# Reading an antibody interface on a helix-turn-helix protein

An asparagine near the end of a helix, flanked by an isoleucine and another asparagine, lies at the heart of this site. The target is an HTH cro/C1-type domain-containing protein from the Terrabacteria group, and the binder is an antibody Fv. All structures and binding outcomes here are computed predictions, not measurements.

Target: MSKVYLKKLGKNIRNARINNGLSQEKLAELIGKTRNYVGMVERAELNVSVKSLFDFAKVLNVEPKEFFEF

Starting design: VH: EVQLVESGGGLVQPGGSLRLSCAASGFSINFYGMHWVRQAPGKGLEWVASINPYLGLTYYADSVKGRFTISADTSKNTAYLQMNSLRAEDTAVYYCARLSGSINYPGHFQYWGQGTLVTVSS VL: DIQMTQSPSSLSASVGDRVTITCRASQSISDYLAWYQQKPGKAPKLLIYSADKLHSGVPSRFSGSRSGTDFTLTISSLQPEDFATYYCQQIDLSGGLVATFGQGTKVEIK

Numbering runs sequentially along each chain. Binder residues are marked VH or VL, and unmarked residues belong to the target. Initially, CDR-H3 hydrogen-bonds to that central asparagine, Asn19, and to Asn15. CDR-H2 covers Asn20 to Leu22, while VL meets Arg14, Arg17 and Ile18. Each mutant is compared with the working design, the best one so far.

## VH Y105I

What happens when a CDR-H3 tyrosine becomes isoleucine?

Prediction: The change is expected to help, and this mutant becomes the working design. VH Tyr105 only grazes Asn15, and isoleucine only grazes Asn19. However, VH Leu99 now packs against Asn19 and the VH Gly107 backbone hydrogen-bonds to it, while VH Asn104 loses its backbone bond to Asn15. The benefit may come from the loop settling around Asn19.

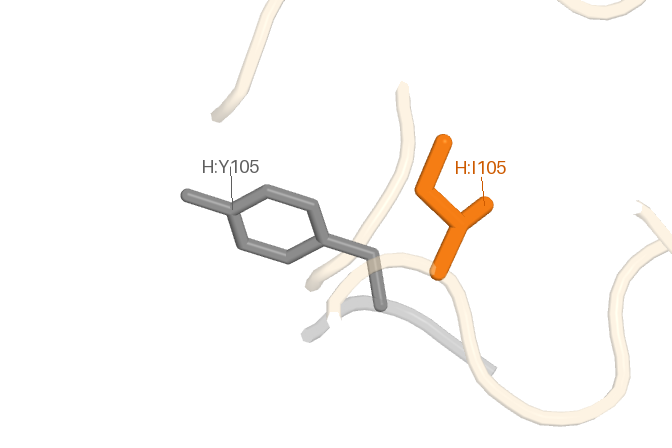
VH Y105I, with the old side chain gray and the new one orange; target residues, blue in these close-ups, are too distant to appear. Throughout, dashed lines are the polar contacts of just the one model drawn; only those that persist from model to model count as bonds in the text.

## VL L93V

Does a shorter side chain in CDR-L3 matter?

Prediction: Expected affinity is about the same, so the working design stays. Valine keeps the backbone hydrogen bond to Arg17, which needs no particular side chain, and adds packing against Ile18 without evident benefit.

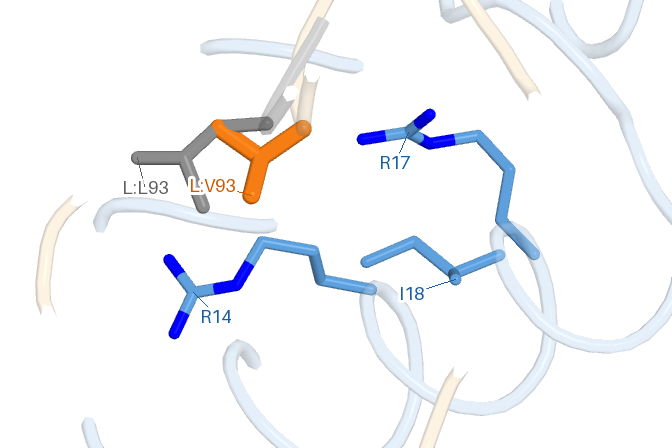
VL L93V with target Arg14, Arg17 and Ile18.

## VH L57M with VL I91L, G96S and L97I

How do conservative changes in CDR-H2 and CDR-L3 add up?

Prediction: This mutant is a much poorer predicted binder and is dropped. VH Met57 adds Leu22 to its Lys26 contact, and VL Leu91 still meets Ile18. But VL positions 96 and 97 lose touch with the loop around Gly21, and VL Asp31 loses its salt bridge to Lys11. No single change can be blamed.

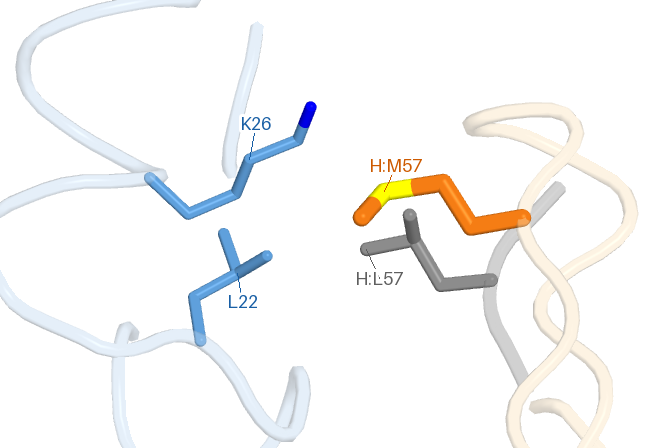
VH L57M with target Leu22 and Lys26.

## VH L55G, L99I and G101E

What if CDR-H2 gives up a side chain while CDR-H3 gains a charge?

Prediction: Little difference is expected, and nothing is kept. VH Gly55 gives up leucine's packing on Asn20, Leu22 and Leu30. VH Ile99 still meets Asn19, and VH Glu101 finds no steady partner. Other contacts disappear too, though VH Pro53 gains Asn20 and VL Tyr32 gains Lys11. The contacts do not readily explain the tie.

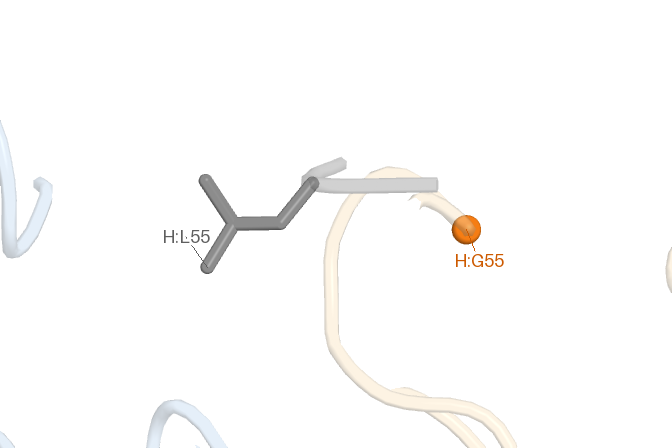
VH L55G, with the old binder laid onto the new pose and no target residue near enough to draw.

## VH P106L

What does leucine do in place of the CDR-H3 proline?

Prediction: It is expected to reduce affinity, so proline stays. Leucine keeps the Asn15 contact and adds Ile18, but VH Ser102 loses its backbone hydrogen bond to Asn19. Proline's ring may hold the loop in a shape worth more than the extra packing.

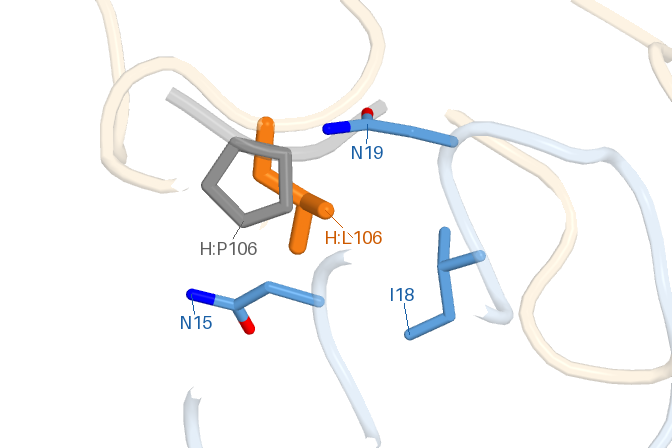
VH P106L with target Asn15, Ile18 and Asn19.

## VH Y54W with VL I91T, S94G and L97N

How does a larger CDR-H2 ring combine with three CDR-L3 changes?

Prediction: The mutant is a comparable predicted binder and is not adopted. VH Trp54 still packs against Asn61 but lacks tyrosine's hydrogen bond to the Lys58 backbone. The VL changes loosen contact with Ile18 and give up Gln24 and Gly21. New packing, from VH Ile103 on Phe67 and VL Leu93 on Gly21, may compensate.

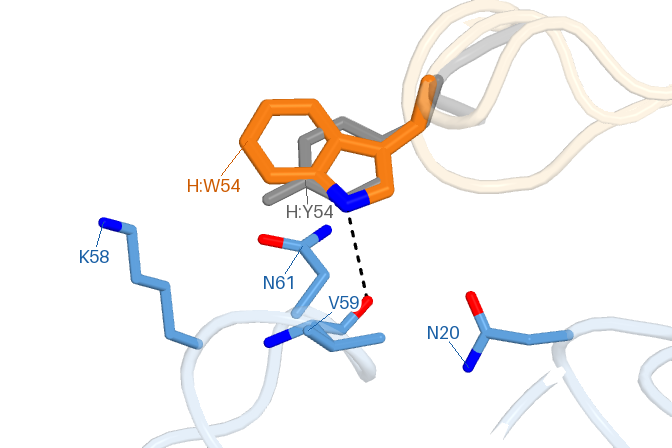
VH Y54W with target Asn20, Lys58, Val59 and Asn61.

## VH L99Y with VL Y32R and L97I

What follows from changing CDR-H3, CDR-L1 and CDR-L3 together?

Prediction: The combination is expected to hurt badly and is discarded. VL Tyr32 packs against Arg14, Asn15 and Ile18 and hydrogen-bonds to Asn15, whereas arginine holds none of them. The pose shifts, VH Tyr99 meets Asn61 instead of Asn19, and VL Ile97 leaves Gly21. A positive charge near Lys11 and Arg14 is a plausible culprit, though it is not tested alone.

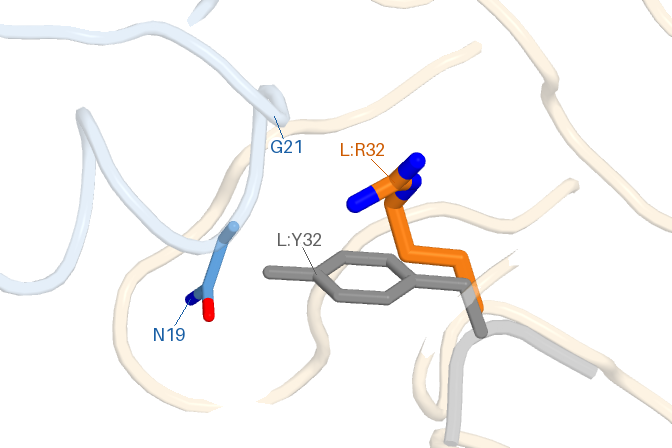
VL Y32R with target Asn19 and Gly21, the old binder laid onto the new pose.

## VH Y54S and G107H with VL I91M

What if CDR-H2 loses a ring, CDR-H3 gains one and CDR-L3 takes a methionine?

Prediction: Expected affinity falls sharply, and the working design stands. The original residues engage Lys58 and Asn61, Asn19, and Ile18, respectively. The mutant cannot be placed reliably on the target, so its contacts are unknown. Histidine might crowd the spot where glycine's backbone approaches Asn19.

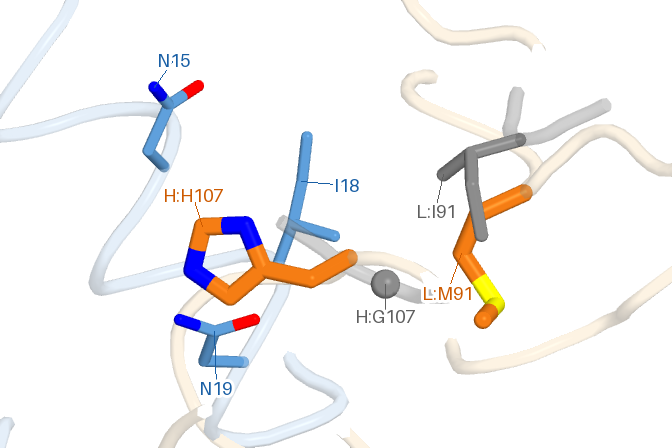
VH G107H and VL I91M laid onto the earlier design's pose, with target Asn15, Ile18 and Asn19.

## VL L97I

What does this CDR-L3 change do by itself?

Prediction: It is expected neither to help nor to hurt, and leucine stays. Isoleucine loses the Gly21 contact, while VL Ser94 gains packing on Gln24. Alone, then, it does not account for the two large declines that included it.

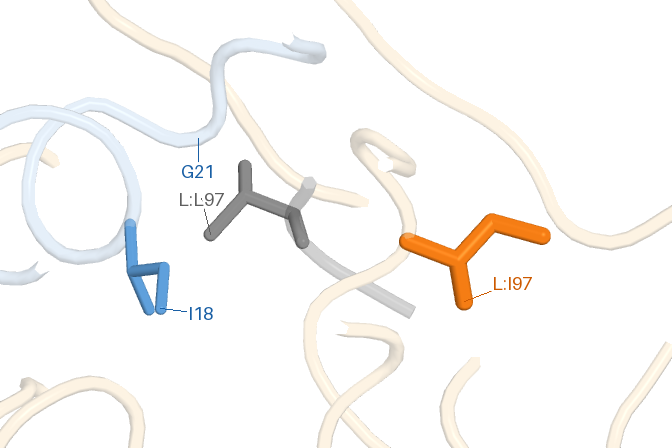
VL L97I with target Ile18 and Gly21.

## VH L55F with VL S30D and L93V

How do a CDR-H2 ring and a CDR-L1 acid fare alongside the CDR-L3 valine?

Prediction: Together they are expected to enhance affinity, and all three enter the working design. VL Ser30 has no steady partner, but aspartate forms salt bridges with Lys11 and Arg14. VH Phe55 covers Asn20, Leu22 and Leu30 as leucine does, and VL Val93 keeps the Arg17 bond. Charge pairing may outweigh the loss of VH Tyr54's bond to Lys58 and VH Phe31's packing on Asn61, but its share is not isolated.

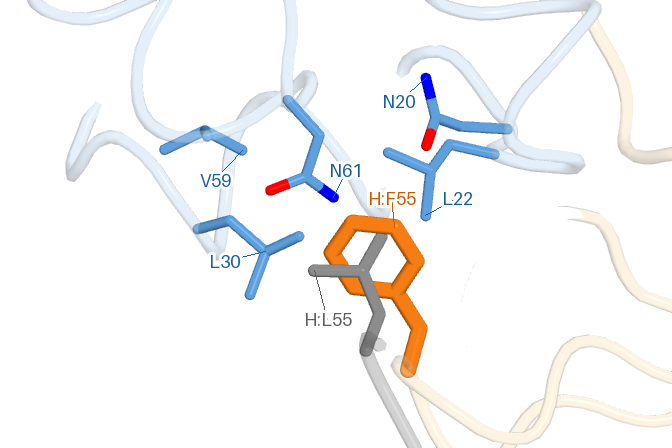
VH L55F with target Asn20, Leu22, Leu30, Val59 and Asn61.

## VH Y54S and S102W with VL G95Q and G96Q

What happens when CDR-H2 is trimmed and both third loops gain bulk?

Prediction: The result is a poorer predicted binder, which is set aside. VH Ser54 loses Asn61, although VH Trp102 preserves the backbone bond to Asn19. VL Gln95 still brushes the target, but VL Gln96 no longer does. The links from VL Ser94 to Gln24 and VL Asp30 to Arg14 also break, perhaps because the glycines let CDR-L3 sit properly.

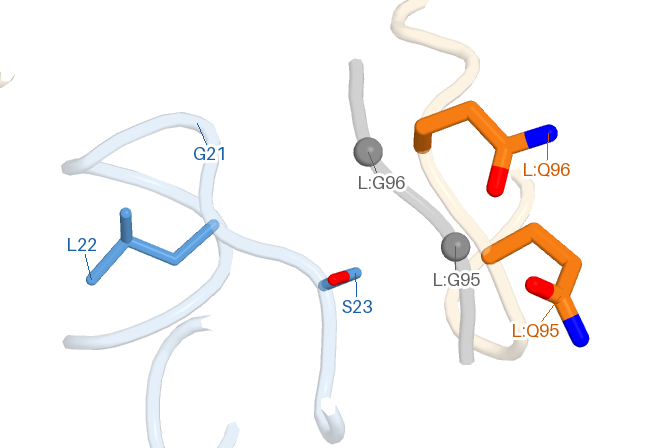
VL G96Q and G95Q with target Gly21, Leu22 and Ser23.

## VH F31Y, Y54R, N104K and H108A

What comes of changing all three VH loops?

Prediction: These changes are expected to help, and all four join the working design. VH Arg54 trades tyrosine's Asn61 packing for hydrogen bonds to Asn20 and the Val59 backbone, a good use of a long donor side chain. VH Tyr31 packs against Asn61, which phenylalanine only brushes. VH position 104 still grazes Glu69, and 108 remains without a steady partner. The gains at 31 and 54 may offset VH Phe55 leaving Asn20 and VL Ser94 losing its Gln24 bond.

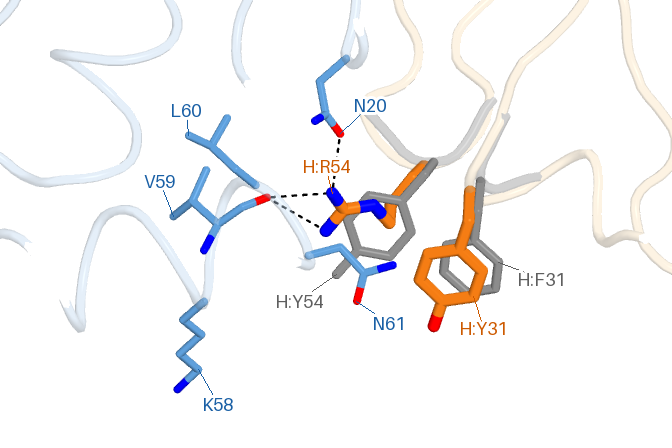
VH Y54R and F31Y with target Asn20, Lys58, Val59, Leu60 and Asn61.

## VH F55S

How does a small polar residue do at this CDR-H2 position?

Prediction: Serine is expected to hurt, so phenylalanine stays. The ring packs against Leu22, Leu30 and Val59, while serine merely brushes Leu22. Lost hydrophobic packing is the likely cost here. Yet glycine was tolerated in an earlier combination, so the need for bulk seems to depend on the surrounding residues.

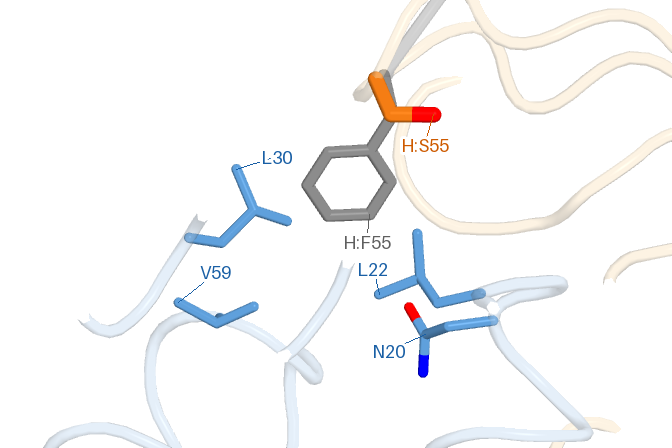
VH F55S with target Asn20, Leu22, Leu30 and Val59.

## VH Y31N, R54V and G107H with VL G96S

What if two large side chains shrink and two glycines are replaced?

Prediction: This is expected to reduce affinity greatly, and nothing is kept. VH Asn31 loses Asn61, and VH Val54 cannot make arginine's hydrogen bonds. VH His107 brushes Ile18 instead of bonding to Asn19, and VL Ser96 leaves the Gly21 loop. Any of these losses could contribute.

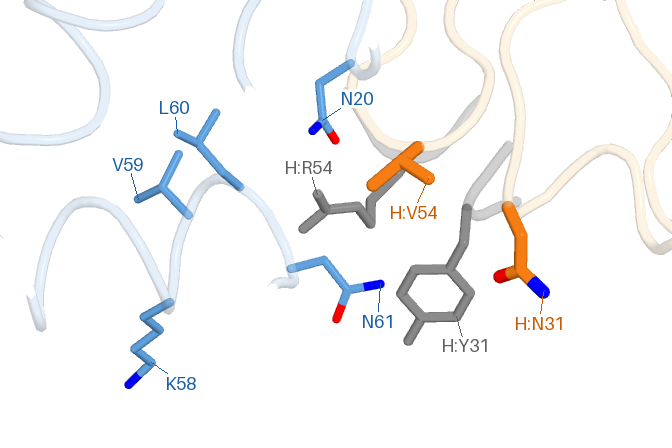
VH R54V and Y31N with target Asn20, Lys58, Val59, Leu60 and Asn61.

## VL I91M, S94D and A99V

What do a methionine, an acid and a valine bring to CDR-L3?

Prediction: Expected affinity is essentially unchanged, as is the working design. VL Met91 touches Ile18 more lightly than isoleucine does. VL Asp94 grazes Arg17, Gln24 and Arg35 without forming a salt bridge, and VL position 99 still has no steady contact.

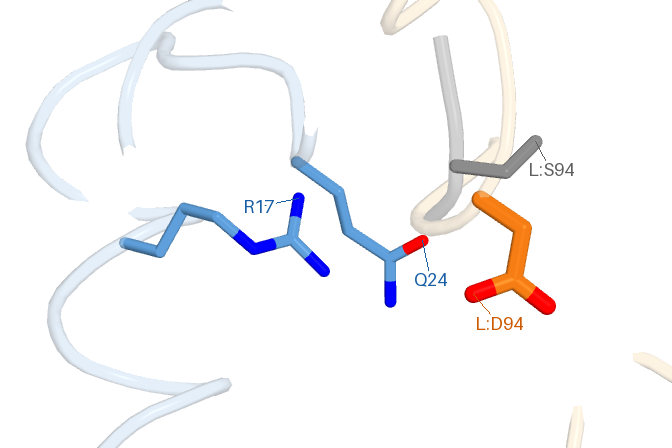
VL S94D with target Arg17 and Gln24.

## What this target wants

The best design carries VH F31Y, Y54R, L55F, N104K, Y105I and H108A with VL S30D and L93V. It is a far better predicted binder than the start, and its interface is modelled with confidence.

Final design: VH: EVQLVESGGGLVQPGGSLRLSCAASGFSINYYGMHWVRQAPGKGLEWVASINPRFGLTYYADSVKGRFTISADTSKNTAYLQMNSLRAEDTAVYYCARLSGSIKIPGAFQYWGQGTLVTVSS VL: DIQMTQSPSSLSASVGDRVTITCRASQSIDDYLAWYQQKPGKAPKLLIYSADKLHSGVPSRFSGSRSGTDFTLTISSLQPEDFATYYCQQIDVSGGLVATFGQGTKVEIK

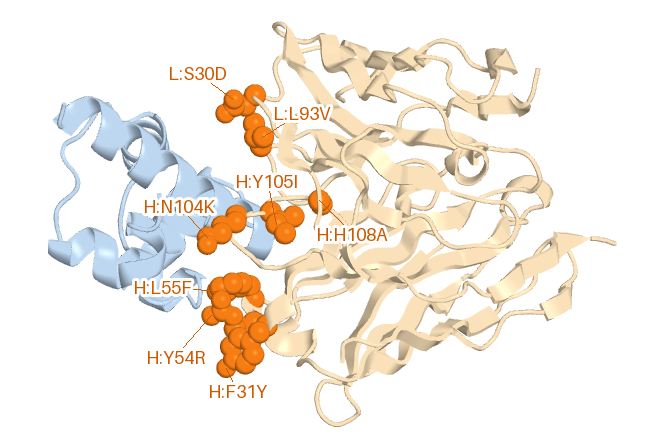
The final complex, with the target pale blue, the binder pale orange and side chains that differ from the start as orange spheres.

The predictions favor a CDR-H3 that presents its backbone to Asn15 and Asn19, with isoleucine at VH 105, proline at 106 and glycine at 107. They favor a hydrophobic ring at VH 55 against Leu22, Leu30 and Val59. Evidence from combined changes also supports a long hydrogen-bond donor at VH 54, tyrosine at VH 31 against Asn61, acids at VL 30 and 31 facing Lys11 and Arg14, and tyrosine at VL 32 over Asn15 and Ile18.

They disfavor leucine at VH 106 and serine at VH 55, each tested alone. Arginine at VL 32, histidine at VH 107, serine or valine at VH 54, and replacements for VL Gly96 appear only in poorer predicted binders, although always alongside other changes.